The starting design is a 91-residue minibinder that lays its second and third helices against a Staphylococcus winged helix-turn-helix transcriptional regulator.

Target: QLCNRTLKSKWVLDIIFQLKISSLSFMQLLENIDGINKRILSLTLKKLKNEDIIKLANTEDKKYYLSNYGDTIFLIICELGYWNKENF

Starting design: SDADDEEERAAMKIAKKLLKPLMKKATKIIRRRRAADDDADDDDVKKDVAEFLNAMLELIKLAREYKEKGFHSVAFLIIKHLIKVFTDVFL

The predicted pose of the binder on its target:
């Protein structure tokens, strides 16, 4: 219930943070994100792509990268996280 | 001071007035996702998401301005609602 939603949120956050550093392939994301498996990663990437938060490069590298919406979401996450740490 | 208290109460009214349409927009986005249908107009969904994200950024900026003025209760109210609604839409 709440634990499952929190874990799902963790995977989304982890993927966005990784892709803000660099565009990454599926296997690179799988290696970089502790505890995620292929099924969870595939489902989460599909969700994020369908929402236009990430895009898949149309090249042989097959690397994911943040869209403009994804960059905006990253900024909002950072701002809200800062507020949570500093305020209240 | 009494002037600061009145300004803070006015800021609280402004914050609540701006949060209401943001929360309505979030509800609309969530409902479209729950409909589980792909015949919803993609351009309308993308427009709603863009407007939601822009409104989020403006309210974060406003919360920062209110914190700098010492209106911490107003700033906290804004941010608390933004965390909730952002989580509901994206997380």
């Amino acid at each position: 219930q709440l634990c499952n939603r929190t874990l799902k949120s963790k995977w989304v956050l982890d993927i966005i943070f990784q892709l803000k550093i660099s565009s990454l392939s599926f296997m690179q994301l799988l290696e970089n994100i502790d505890g995620i498996n292929k099924r969870i990663l595939s489902l989460t990437l599909k969700k994020l792509k369908n929402e236009d938060i990430i895009k898949l490069a149309n090249t042989e590298d097959k690397k994911y990268y943040l869209s403009n919406y994804g960059d905006t979401i990253f900024l909002i996450i950072c701002e809200l996280g800062y507020w949570n740490k500093e305020n209240f | 001071s009494d002037a600061d208290d009145e300004e803070e109460r006015a800021a609280m009214k402004i914050a609540k007035k701006l949060l209401k349409p943001l929360m309505k927009k979030a509800t609309k986005i969530i409902r479209r996702r729950r409909a589980a249908d792909d015949d919803a107009d993609d351009d309308d969904v993308k427009k709603d998401v863009a407007e939601f994200l822009n409104a989020m950024l403006e309210l974060i900026k406003l919360a920062r301005e209110y914190k700098e003025k010492g209106f911490h209760s107003v700033a906290f109210l804004i941010i608390k609602h933004l965390i909730k609604v952002f989580t509901d839409v994206f997380l």

Mostly hydrophobic binder side chains cover the target helix running from Y69 to W83. The binder's R33 and R64 form salt bridges with target E51 and E79, and its last residue, L91, rests against target S9, V12 and L13. All structures here are predicted, and every binding outcome is computed from them, not measured.

## Variant 1: L53→I and I79→P

Provided L53→I and I79→P are present, the binder's hold is predicted to loosen sharply. Binder I53 keeps target T72 and I73 and adds Y69, while P79 keeps target W83 but loses L80. Proline disrupts helices, making it the likelier cause, though neither change is tested alone.

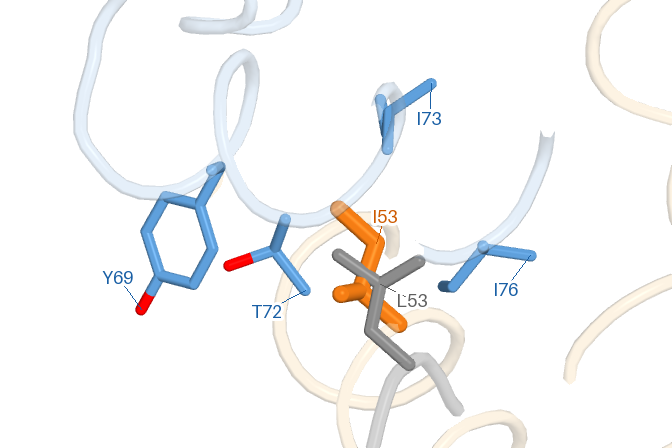
L53→I beside target Y69, T72, I73 and I76, with the old side chain gray, the new one orange and target residues blue. Dashes in these pictures mark polar contacts in a single prediction; only those that persist from model to model count as bonds in the text.

## Variant 2: A50→L and L91→D

Following A50→L and L91→D, the modelled complex shows impaired binding. Binder position 50 still meets target Y69. Aspartate at 91 gives up the packing on target S9, V12 and L13 and the backbone hydrogen bond to S9, only grazing R5 and K47. A charge probably suits that greasy patch poorly.

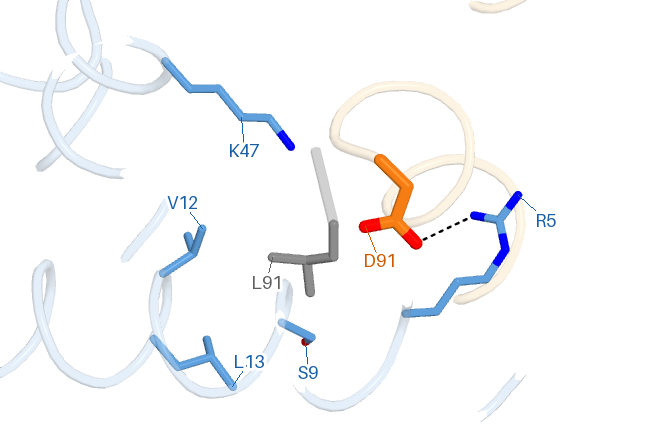
L91→D with target R5, S9, V12, L13 and K47.

## Variant 3: A63→G and L91→V

As a result of A63→G and L91→V, predicted affinity decreases. Without its methyl group, binder position 63 hardly reaches target W83. Valine at 91, shorter than leucine, loses the same patch and just brushes target R5. Either loss could matter.

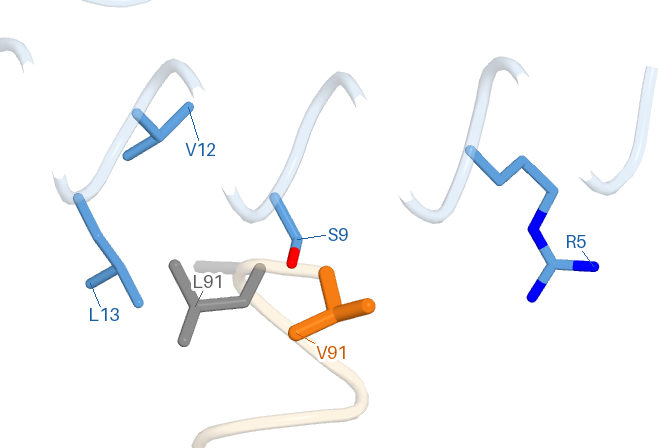
L91→V with target R5, S9, V12 and L13.

## Variant 4: L57→K and F76→K

With L57→K and F76→K, the binder's modelled hold is essentially unchanged. Binder K57 keeps target I76 but drops T72 and L75, and K76 still lies against target F88. Lysine's long carbon stem may supply enough packing at both sites.

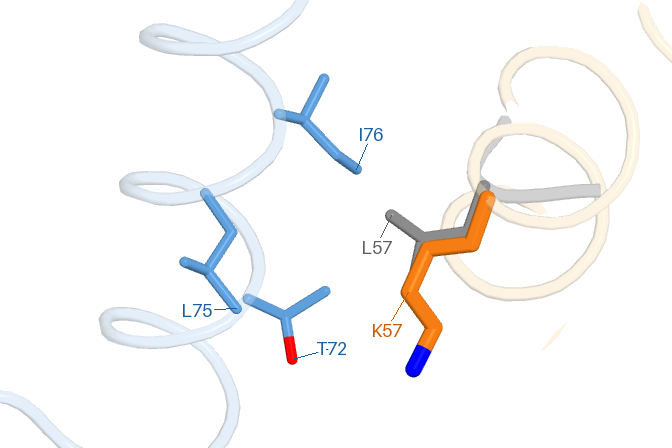
L57→K with target T72, L75 and I76.

## Variant 5: L91→Y

On its own, L91→Y weakens predicted affinity. Tyrosine touches target K8 and L13 but loses S9 and V12, and the binder's F86 and F90 lose contacts too. Together with the aspartate and valine results, this suggests the site favors leucine's particular size and shape.

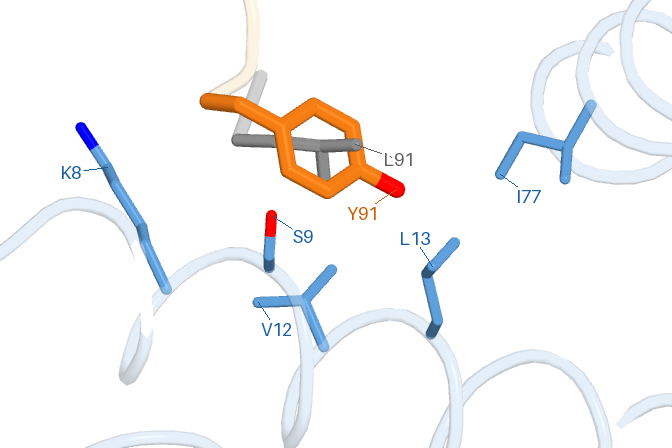
L91→Y with target K8, S9, V12, L13 and I77.

## Variant 6: I60→N

Provided I60→N is present, the binder's hold is expected to loosen greatly. Isoleucine sat centrally against target I76, E79 and L80, and with asparagine no reliable pose emerges. Burying a polar amide on this largely nonpolar surface is probably costly.

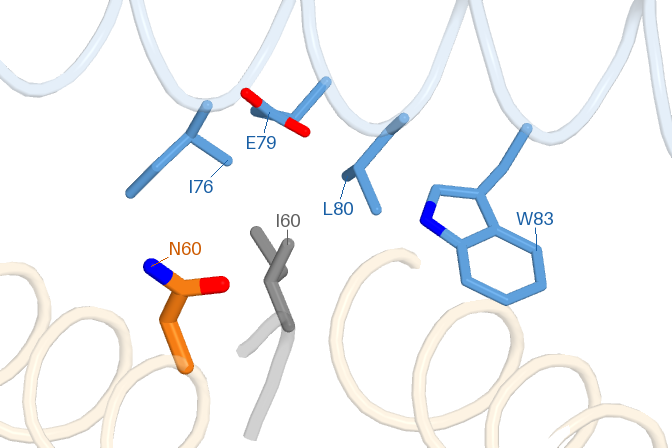
I60→N laid onto the earlier design's pose, with target I76, E79, L80 and W83.

## Variant 7: K67→S and I83→H

Following K67→S and I83→H, the complex shows severely impaired predicted binding. Binder S67 still touches target W83, while H83 scarcely meets target L80, where isoleucine packed. The ring may fit badly, but the two effects can't be separated.

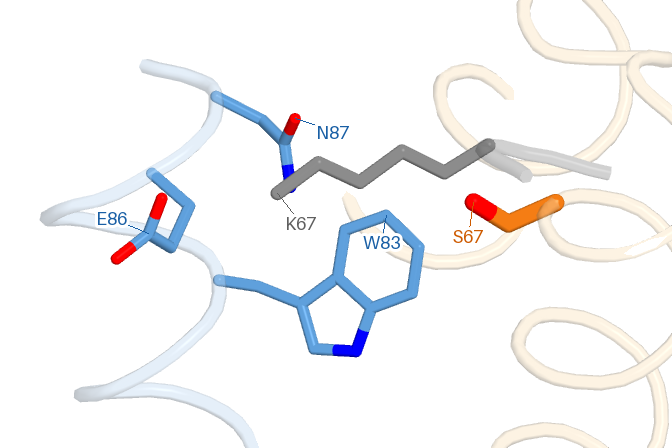
K67→S with target W83, E86 and N87.

## Variant 8: D42→K and K46→Q

As a result of D42→K and K46→Q, predicted affinity increases, and this becomes the running best. Binder K46 only skimmed target D52 and Y69. Glutamine hydrogen-bonds to the backbone of target E51, packs against Y69 and makes a backbone hydrogen bond with it. Binder K42, previously without a steady contact, grazes target N50. The contacts point toward glutamine, but neither change is isolated, and both carry forward.

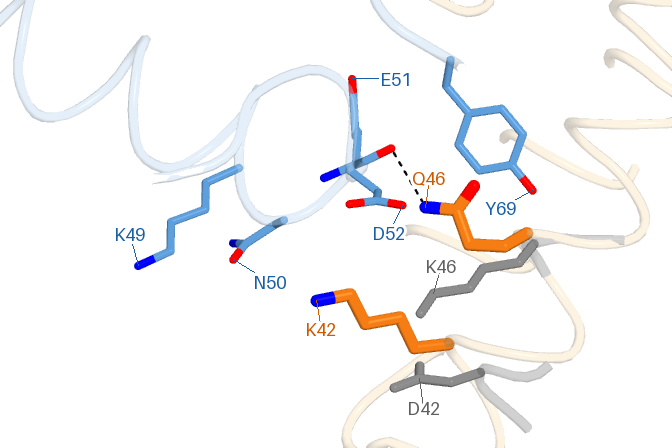
K46→Q and D42→K with target K49, N50, E51, D52 and Y69.

## Variant 9: L57→M and L82→T

With L57→M and L82→T, the predicted hold loosens drastically. Binder L57 lay against target I76, and L82 hardly touched target L80. The variant has no dependable pose, and those modest contacts don't explain so large a loss.

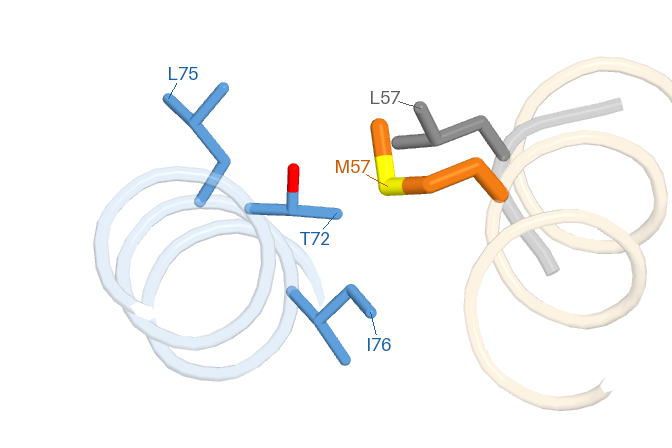
L57→M with target T72, L75 and I76.

## Variant 10: R33→Q

The change R33→Q greatly weakens predicted affinity. From the binder's first helix, arginine both packed against target E51 and paired with its charge. Shorter, neutral glutamine barely reaches it, suggesting that the salt bridge is an important anchor.

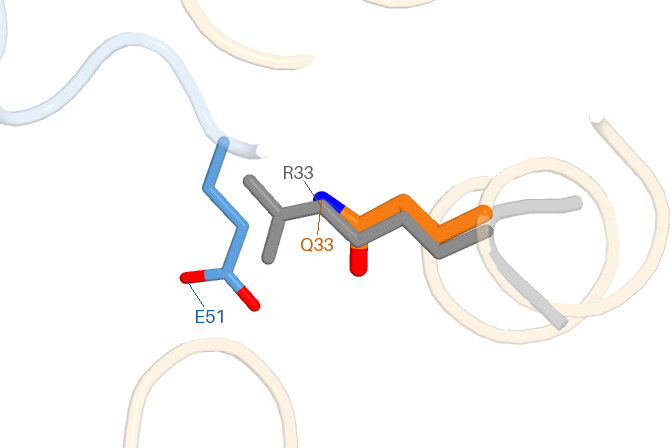
R33→Q with target E51.

## Variant 11: M56→Y and K67→S

Provided M56→Y and K67→S are present, the modelled hold loosens sharply. Binder Y56 stays on target I76. Serine keeps target W83 but loses the packing and hydrogen bond that K67 makes with N87 in the running best. Contacts around target Y69 also reshuffle. K67→S has now appeared in two large losses, though never alone.

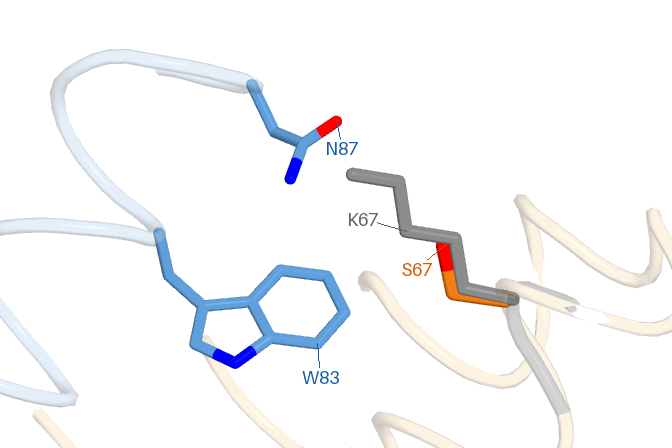
K67→S with target W83 and N87.

## Variant 12: I60→Y

Following I60→Y, predicted binding is severely impaired. No trustworthy pose replaces isoleucine's fit against target I76, E79 and L80. Tyrosine is probably too bulky here, and like asparagine it brings a polar group.

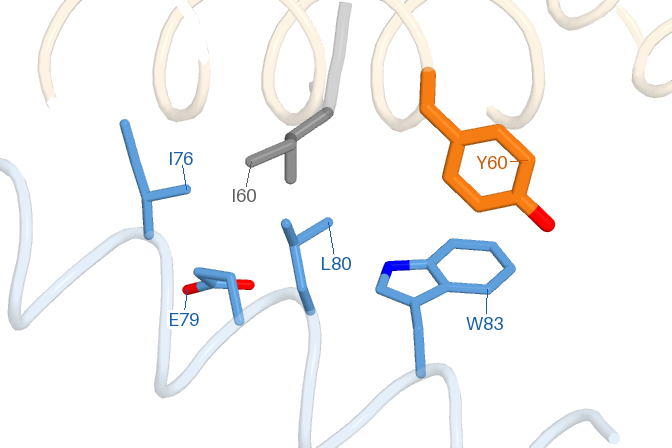
I60→Y laid onto the earlier design's pose, with target I76, E79, L80 and W83.

## Variant 13: I83→T

As a result of I83→T, computed affinity increases, giving a new running best. The binder trades packing on target L80 for a hydrogen bond to target N84. Threonine is branched like isoleucine, and its compact shape may position a polar group where the larger histidine could not.

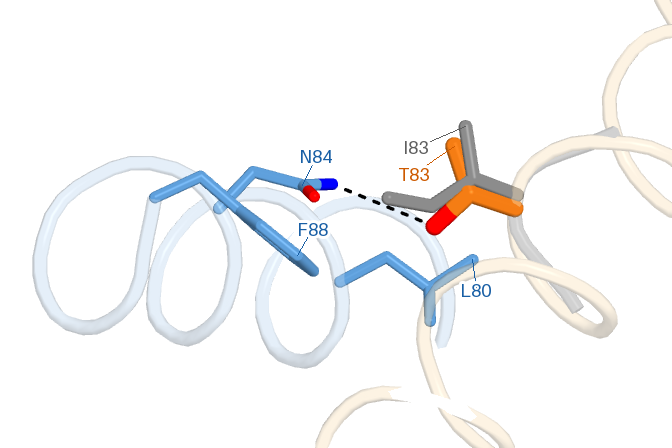
I83→T with target L80, N84 and F88.

## Variant 14: K67→H

With K67→H, the binder's predicted hold loosens. Both side chains lie against target W83, so the contacts don't explain the drop. Lysine's length and charge may suit the tryptophan ring better, which would also fit the serine variants.

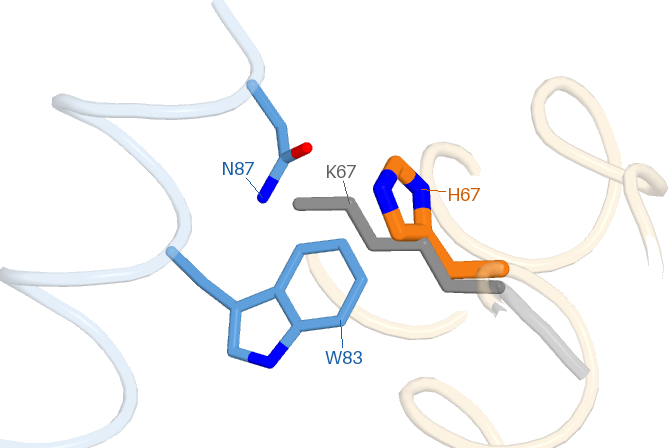
K67→H with target W83 and N87.

## Variant 15: F90→E

Introducing F90→E greatly weakens predicted affinity. Phenylalanine packed against target I53 and I73, with a backbone hydrogen bond to K47. Glutamate ends up just brushing target L2 and N4, and binder R33 loses its salt bridge. A charge at this hydrophobic site apparently shifts the whole pose.

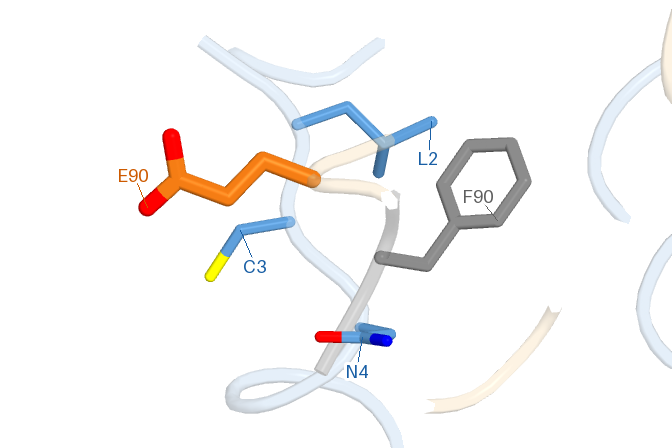
F90→E with the old binder laid onto the new pose, near target L2, C3 and N4.

## Variant 16: D38→S

Provided D38→S is present, the binder's hold is predicted to stay about the same. Neither residue at this binder loop position touches the target steadily, and the change is not kept.

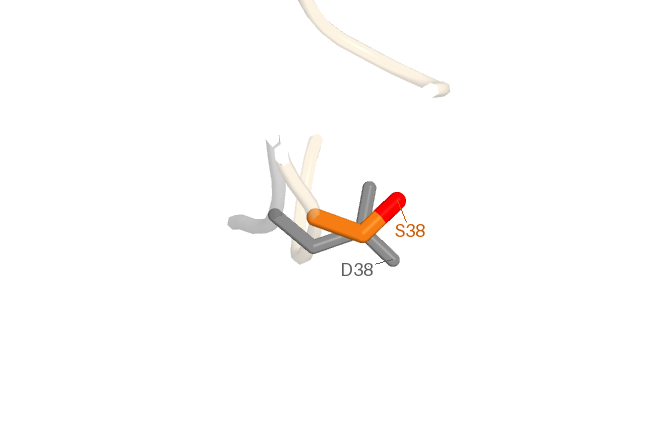
D38→S, with no target residue close enough to draw.

## Variant 17: I60→L

Following I60→L, the modelled complex shows roughly unchanged binding. Leucine keeps target I76 and E79 but loses L80, and binder Q46 lets go of target Y69. Matching isoleucine's size and greasiness seems sufficient, but the running best stays as it is.

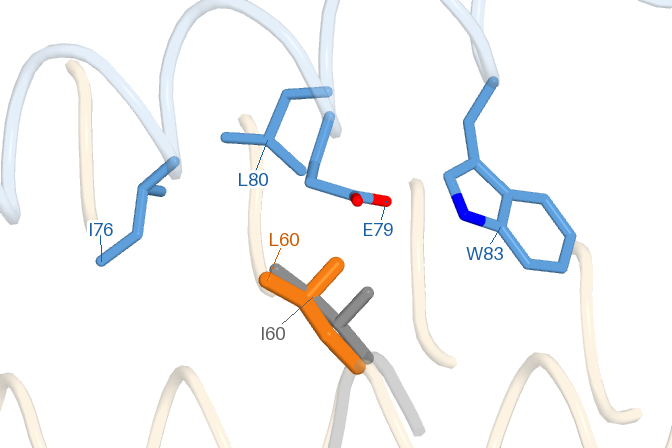
I60→L with target I76, E79, L80 and W83.

## Variant 18: F76→K

As a result of F76→K, predicted affinity roughly holds. Lysine loses target N87 but still packs against F88 and hydrogen-bonds to its backbone, while binder Q46 again loses target Y69. An aromatic ring appears optional here, and the change is not kept.

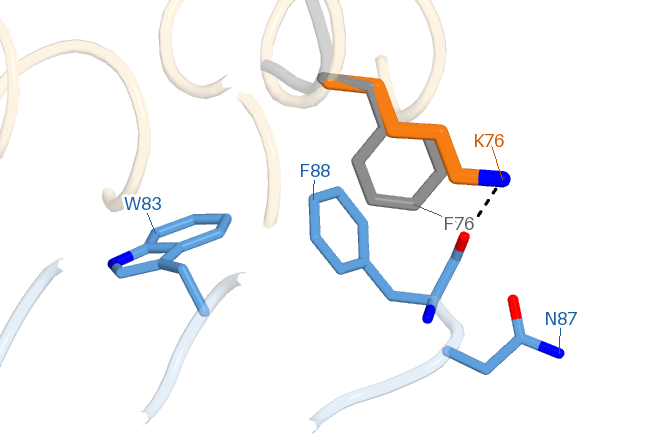
F76→K with target W83, N87 and F88.

## What this target wants

The best design overall is variant 13, which carries D42→K, K46→Q and I83→T. It has a confidently modelled interface and is predicted to bind far better than the start.

Final design: SDADDEEERAAMKIAKKLLKPLMKKATKIIRRRRAADDDADKDDVQKDVAEFLNAMLELIKLAREYKEKGFHSVAFLIIKHLTKVFTDVFL

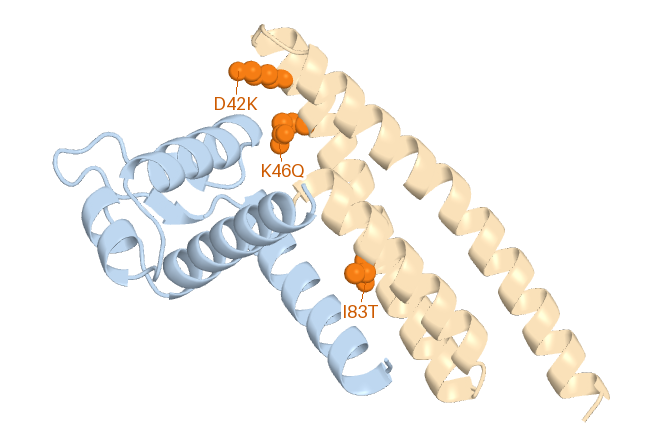
The final complex, with the target pale blue, the binder pale orange and side chains that differ from the start as orange spheres.

The predictions favor a hydrophobic center with well-fitted side chains. Binder position 60 wants isoleucine or leucine against target I76 and E79, position 90 favors phenylalanine on target I53 and I73, and position 91 favors leucine on target V12 and L13. Binder L53, M56, A63, I79 and F86 fill out this surface, though their individual contributions are untested.

Around that center, the predictions favor specific partners: arginine at binder position 33 for target E51, lysine at 67 against target W83, threonine at 83 for target N84, and glutamine at 46 beside target Y69, together with lysine at 42. Binder positions 38 and 76 look more forgiving. The predictions argue against polar or bulky residues at 60, a negative charge at 90, tyrosine at 91, shorter replacements for the basic residues at 33 and 67, and probably proline within the third helix.